Designing a minibinder for an HNH domain protein

The target was an HNH domain-containing protein from the Terrabacteria group, and the sequence used may cover just one of its domains. The binding site was a patchwork of loops and helices, rich in lysine and arginine, with an accessible tyrosine and methionine.

Target sequence: MAKTSKSANRCVYCGSEGPLTVDHVVPISRWREFGVRRMVLDNKSNRVWACLPCNHAKGSMSPQEWFERHPDYRERFLKEAKYLSDTVKRIAGLL

Starting binder, 64 residues long: GSEEVSQEELDRIANAIQELESKELDPDERELLEQIKRQVPEVSDDPEFVEYALDVLSSLLYDQ

The predicted pose of the binder on its target:
């Protein structure tokens, strides 16, 4: 939850100002497939604000596949996402 | 926002880190802890970081 009067106001992926929801960059349900403990993913180090259409389209897709399909979303994500773990960034192909 | 980081919040972060130093952590958990430890001296005055850090440290302490 944001502590300031400024909260995320645009989707981290597409930039939409529509209603935003929490998206887990690495889908927690697939933690075993990514070779990491679930608890390393189930916290704010793996969470971003995304619009409902992006959250639905991404679903439980791996972040590597998601960004491969949407290079423009990857570009914006690199500029906008804050406080993600190196583990999450590595799984997403950003390190 | 007019929110400020309190000394109480900073103490909670320090205490959580100290408690985690006594735990056996898997490599992924250790990496995450060490990342937060490196960030504290650089961004401890950012309320968003403090909220993030407390959430992650709590996960490391109690989700096992």
């Amino acid at each position: 939850m944001a502590k300031t009067s400024k909260s995320a106001n645009r989707c981290v992926y597409c930039g939409s100002e529509g209603p935003l929801t929490v998206d887990h960059v690495v889908p927690i349900s697939r933690w075993r497939e990514f070779g990491v403990r679930r608890m390393v993913l189930d916290n704010k180090s793996n969470r971003v604000w995304a619009c409902l259409p992006c959250n639905h389209a991404k679903g439980s897709m791996s972040p590597q596949e998601w960004f491969e399909r949407h290079p423009d979303y990857r570009e914006r994500f690199l500029k906008e996402a804050k406080y993600l773990s190196d583990t999450v960034k590595r799984i997403a192909g950003l390190l | 926002g007019s929110e400020e980081v309190s000394q109480e919040e900073l103490d909670r972060i320090a205490n959580a880190i100290q408690e985690l130093e006594s735990k056996e952590l898997d490599p992924d958990e250790r990496e995450l802890l060490e990342q937060i430890k490196r960030q504290v001296p650089e961004v401890s005055d950012d309320p968003e970081f403090v909220e993030y850090a407390l959430d992650v440290l709590s996960s490391l302490l109690y989700d096992q």

At the outset, the binder's second helix lay against target residues Val36 to Val40 and Leu84 to Arg90, while its third helix met Met39, Asn43 to Ser45, Lys82 and Tyr83. Each candidate was made from the parent sequence, meaning the best design so far, and compared with it. All the structures here, and every gain, loss or tie, came from computation rather than measurement.

The first candidate changed binder aspartate 28 to glutamate, and predicted binding stayed about the same. Asp28, in the second helix, had rested against target Val36 and Val40. The longer glutamate kept Val36 and exchanged Val40 for a hydrogen bond to the backbone of target Arg37, apparently an even trade. The change was not kept.

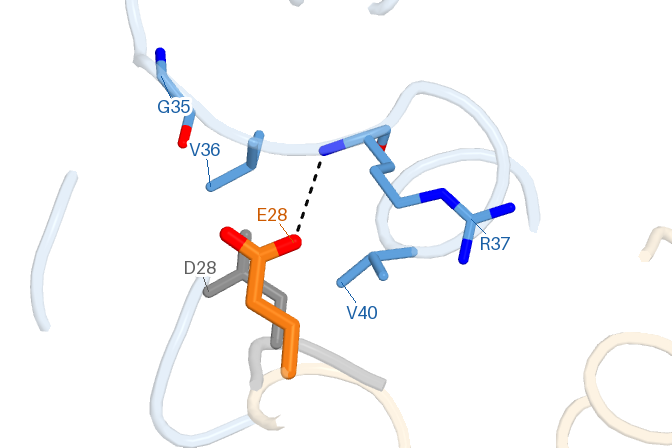
Binder aspartate 28 (gray) to glutamate (orange), with target Gly35, Val36, Arg37 and Val40 in blue. The close-ups each come from a single predicted structure, whose polar contacts are dashed; the description keeps to bonds found in a majority of the models.

Changing valine 43 to histidine, also in the second helix, was predicted to boost binding. Valine had hardly reached target Tyr83, whereas histidine both packed against it and formed a hydrogen bond with it. A tyrosine offers a flat ring and a hydroxyl group, and histidine probably helped by being able to engage both. This candidate became the parent sequence.

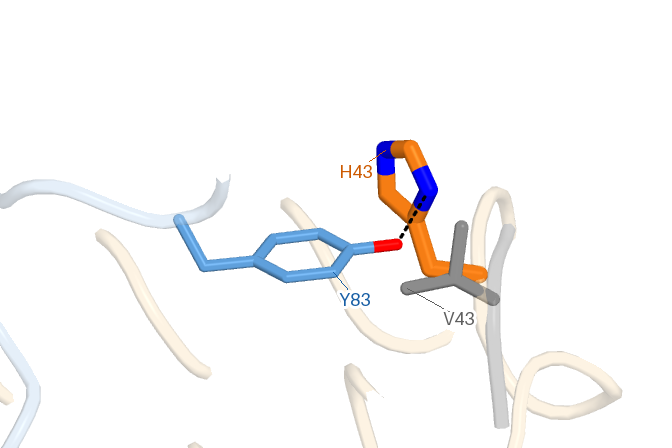
Binder valine 43 to histidine, with target Tyr83.

In the third helix, aspartate 55 to tyrosine made the modelled interaction much weaker. Asp55 had lain against target Lys44 and hydrogen-bonded to its backbone. The bulky ring may not have fitted so close to that loop, but the complex could not be modelled reliably enough to tell.

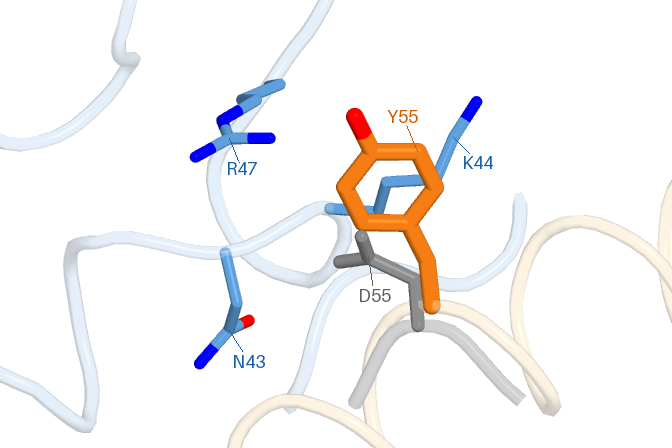
Binder aspartate 55 to tyrosine, with target Asn43, Lys44 and Arg47.

Glutamine 35 to serine, in the second helix, gave a far poorer predicted binder. Gln35 had hydrogen-bonded to the backbone of target Leu84 and Asp86 while packing against Ser85 and Asp86. Serine is polar too, but it was probably too short to span the gap and made no lasting contact. The hydrogen bond from binder His43 to target Tyr83 also disappeared, as did the salt bridge from binder Asp46 to target Lys82.

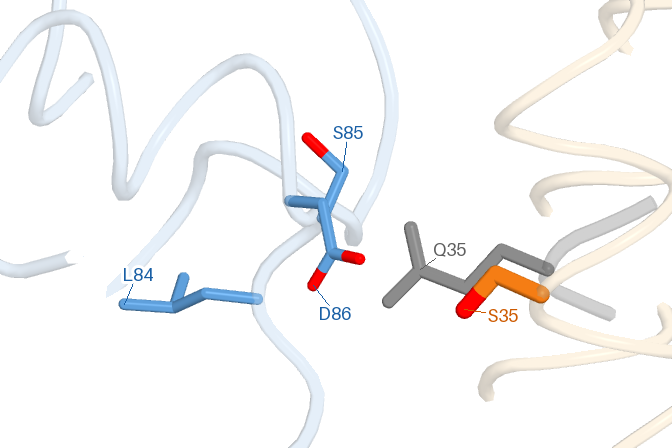
Binder glutamine 35 to serine, with target Leu84, Ser85 and Asp86.

Changing glutamate 29 to arginine in the same helix was computed to be neutral. It turned a salt bridge with target Arg37 into a meeting of two positive charges, although packing against target Met39 survived and binder Asp28 gained contact with Arg37. That salt bridge seemed to contribute little, as is common on protein surfaces. The parent sequence kept Glu29.

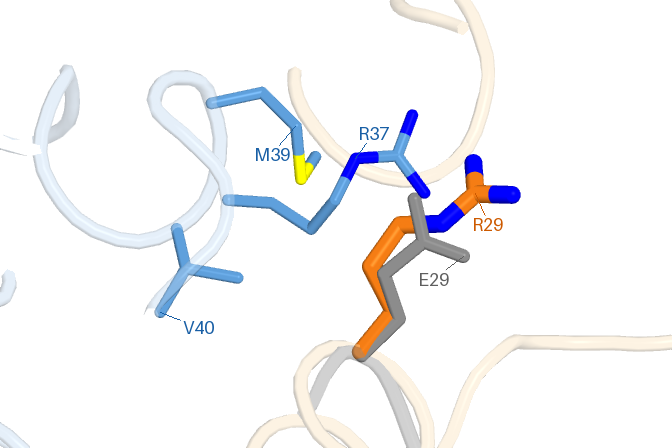
Binder glutamate 29 to arginine, with target Arg37, Met39 and Val40.

Glutamine 35 to isoleucine was predicted to diminish binding sharply. No dependable model of the complex emerged, so the new contacts were unknown. A branched hydrocarbon side chain cannot replace glutamine's hydrogen bonds to the backbone of target Leu84 and Asp86, which was a likely cause.

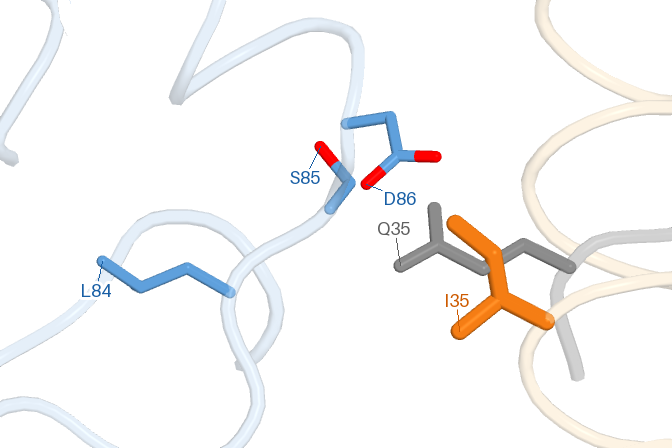
Binder glutamine 35 to isoleucine, with target Leu84, Ser85 and Asp86.

A candidate changing phenylalanine 49 to methionine, in the third helix, was inferior by the score. Both side chains leaned on target Tyr83, but with methionine, binder His43 lost its hydrogen bond to that tyrosine. The rigid phenyl ring may have organized this cluster better than a flexible chain could.

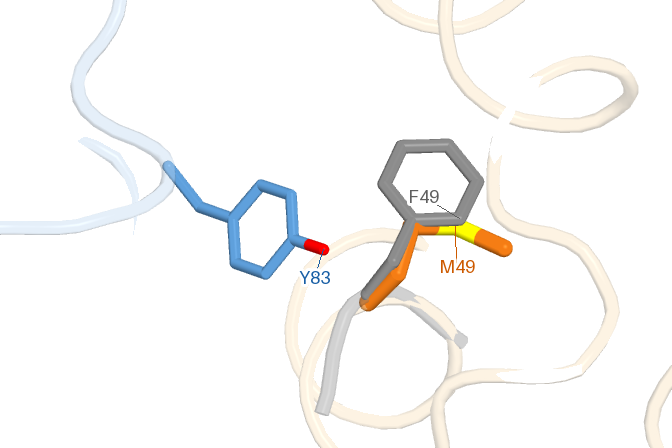
Binder phenylalanine 49 to methionine, with target Tyr83.

Aspartate 28 to glutamate came up again, now alongside His43, and made no clear difference to predicted binding. Here aspartate touched only target Val40, and glutamate reached Val36 as well. The added contact seemed to be worth little, and the parent sequence stayed as it was.

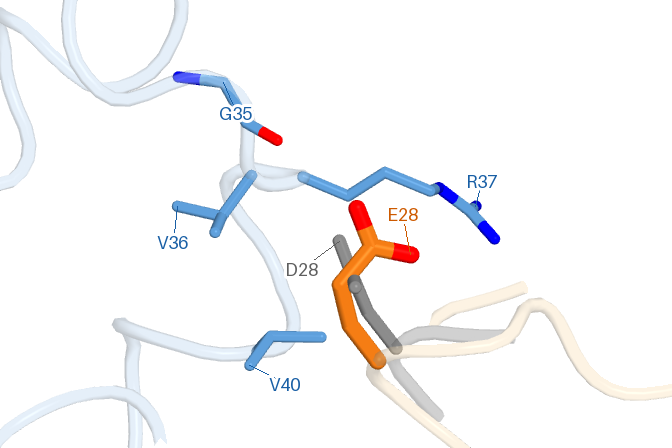
Binder aspartate 28 to glutamate, with target Gly35, Val36, Arg37 and Val40.

With leucine 60 changed to valine in the third helix, the modelled interaction got stronger. Both residues offered target Met39 a suitably hydrophobic partner. Elsewhere, some packing against target Arg37, Met39 and Lys82 was lost, and binder Glu31 came near the similarly charged target Asp86, so the contacts did not explain the gain. Val60 joined His43 in the parent sequence.

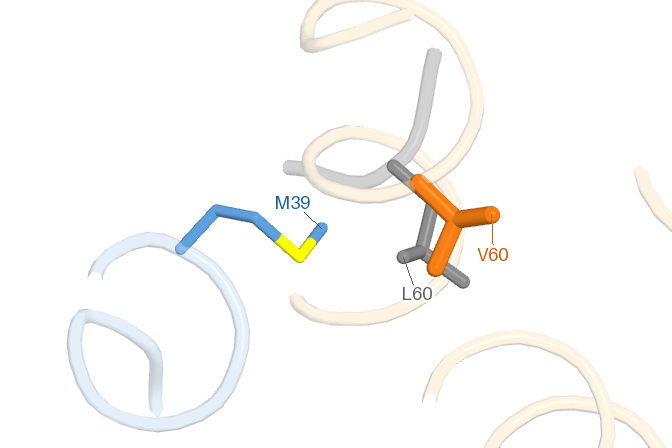
Binder leucine 60 to valine, with target Met39.

The next candidate paired glutamate 31 to methionine with glutamine 35 to methionine, and was computed to be strongly unfavorable. From the second helix, Glu31 had formed a hydrogen bond with target Thr87 and a salt bridge with Arg90, whereas Met31 only grazed the surface. Binder Met35 still touched target Ser85 but lost the hydrogen bonds to Leu84 and Asp86. This patch appeared to need polar partners, though the cost could not be divided between the two changes.

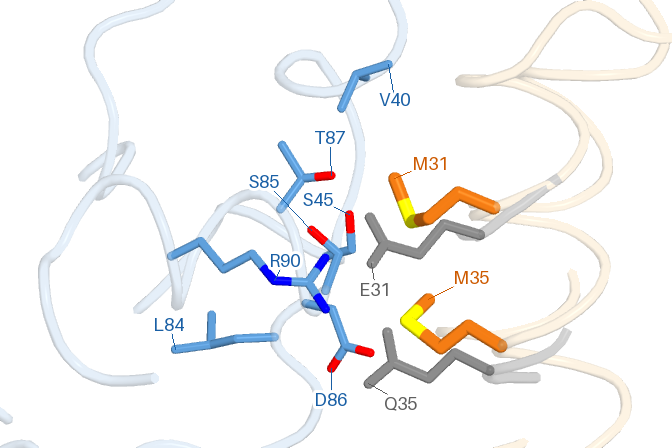
Binder glutamate 31 and glutamine 35 each changed to methionine, with target Val40, Ser45, Leu84, Ser85, Asp86, Thr87 and Arg90.

Aspartate 28 to alanine produced a much poorer predicted binder. Alanine kept the contact with target Val40, so local packing did not account for the drop. Farther away, binder Gln35 lost a hydrogen bond to target Asp86, and binder Asp46 stopped packing against target Tyr83. Since glutamate had been tolerated, a negative charge here may have mattered, perhaps because target Arg37 lay nearby.

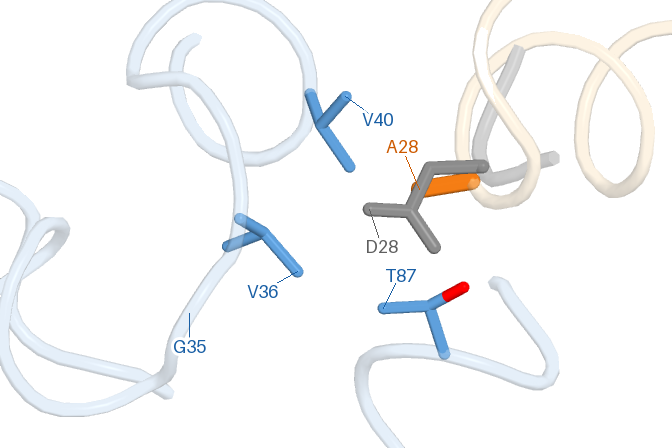
Binder aspartate 28 to alanine, with target Gly35, Val36, Val40 and Thr87.

Together, aspartate 26 to glutamine and aspartate 55 to glutamine were predicted to diminish binding. In the binder loop at position 26, a salt bridge with target Arg37 gave way to simple packing, although binder Asp28 picked up a bridge to that arginine. Gln55 retained the hydrogen bond to the backbone of target Lys44 and also touched Asn43. Less negative charge facing a basic surface, or more bulk at position 55, might have been responsible, but neither change was tested alone.

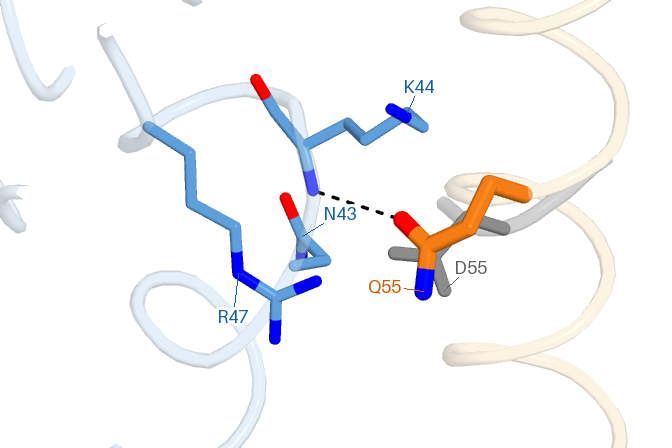
Binder aspartate 55 to glutamine, with target Asn43, Lys44 and Arg47.

Combining aspartate 28 to glutamate with aspartate 63 to alanine gave a better predicted binder. Glu28 kept target Val40, added Val36 and hydrogen-bonded to the backbone of Arg37. At the end of the third helix, Asp63 had formed a salt bridge with target Arg37 and packed against Met39, while alanine only brushed them. Glu28 alone had been neutral in earlier parent sequences, hinting that Ala63 or the pairing mattered, but neither was isolated in this background. Both changes entered the parent sequence.

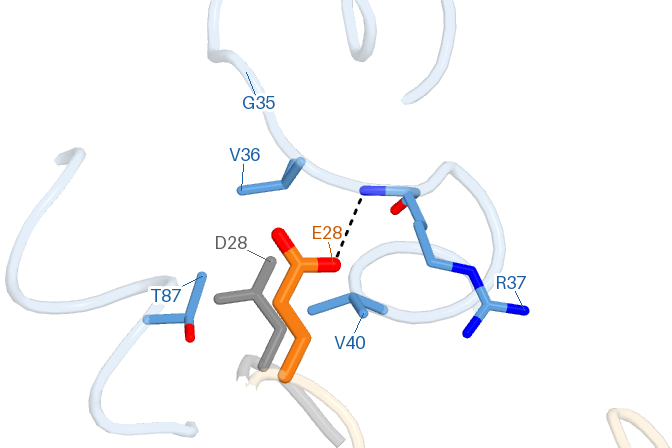
Binder aspartate 28 to glutamate, with target Gly35, Val36, Arg37, Val40 and Thr87.

Aspartate 55 to serine left the modelled interaction about as strong as before and was not adopted. Serine preserved both the packing against target Lys44 and the hydrogen bond to its backbone. Taken with the tyrosine and glutamine candidates, this suggested that position 55 depended more on being small and polar than on being charged.

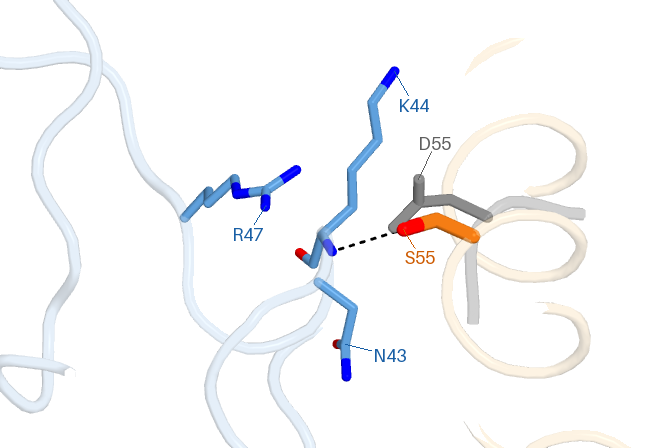
Binder aspartate 55 to serine, with target Asn43, Lys44 and Arg47.

Glutamate 3 to aspartate, in the binder's opening loop, was level with the parent sequence by the score. Glu3 had rested against target Lys3, and the shorter aspartate found no stable partner. That contact appeared dispensable, and the change was set aside.

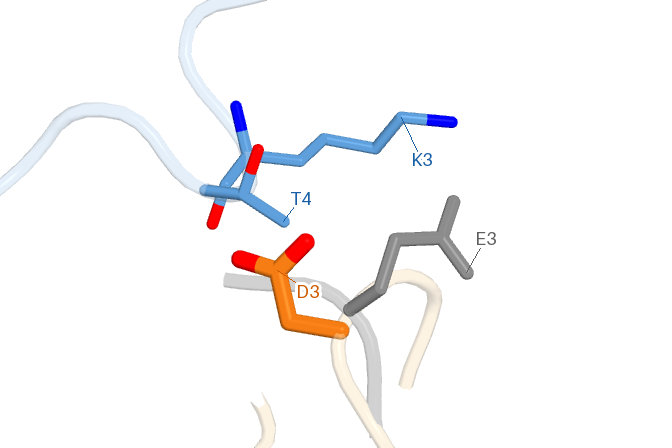
Binder glutamate 3 to aspartate, with target Lys3 and Thr4.

Changing serine 59 to alanine in the third helix had little effect on predicted binding. In this parent sequence Ser59 only skimmed target Met39, Asp42 and Asn43, and alanine was similarly loose against Met39 and Asn43. The hydroxyl was probably doing little work. Ser59 stayed in place.

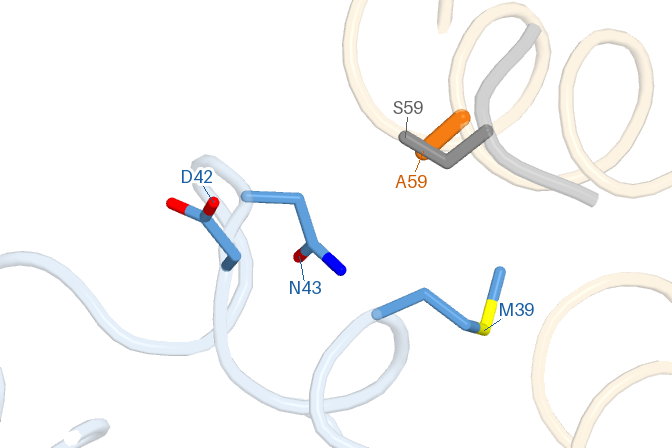
Binder serine 59 to alanine, with target Met39, Asp42 and Asn43.

Glutamate 3 to asparagine was computed to be neutral and was not carried forward. Asparagine maintained the contact with target Lys3 without a negative charge. Neither length nor charge seemed to matter much at this position.

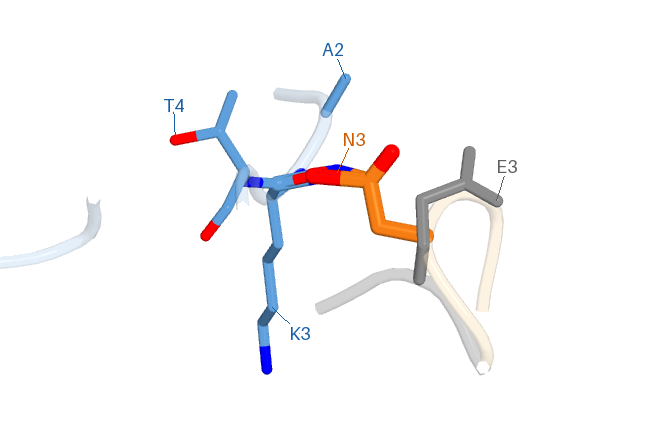
Binder glutamate 3 to asparagine, with target Ala2, Lys3 and Thr4.

The best design overall carried valine 43 to histidine, leucine 60 to valine, aspartate 28 to glutamate and aspartate 63 to alanine. It was a far better predicted binder than the starting design, and its interface was modelled with confidence.

Final binder: GSEEVSQEELDRIANAIQELESKELDPEERELLEQIKRQVPEHSDDPEFVEYALDVLSSVLYAQ

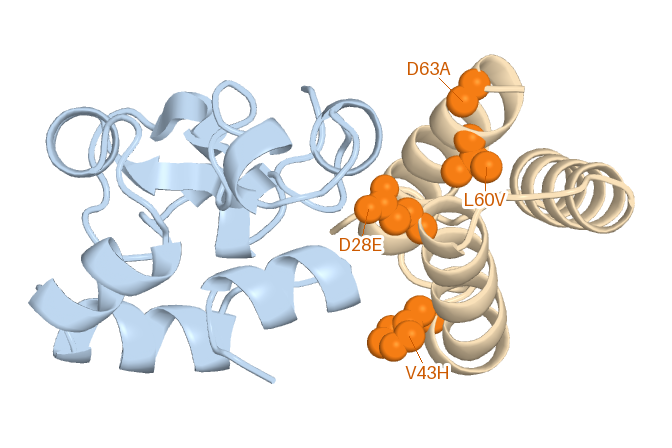
The whole final complex, with the target in pale blue, the binder in pale orange and the side chains that differ from the start as orange spheres.

For this target, the predictions favored a binder that hydrogen-bonded to exposed backbone with side chains of suitable length. That meant glutamine at binder position 35, reaching target Leu84 and Asp86, and a small polar residue such as aspartate or serine at position 55, beside target Lys44. They also favored rings around target Tyr83, with histidine at binder position 43 and phenylalanine at 49. Binder Tyr52 joined that cluster, and acidic side chains paired with target Lys44 and Lys82, though those residues were never varied.

Along target Val36 to Val40, the predictions preferred an acidic residue at binder position 28 and valine over leucine at 60, with alanine at 63 favorable in the company of Glu28. Binder positions 3, 29 and 59 tolerated the changes tried. The computed results argued against a short or hydrophobic residue at 35, a bulky ring at 55, alanine at 28 and methionine at 49, and against paired methionines at 31 and 35 or paired glutamines at 26 and 55.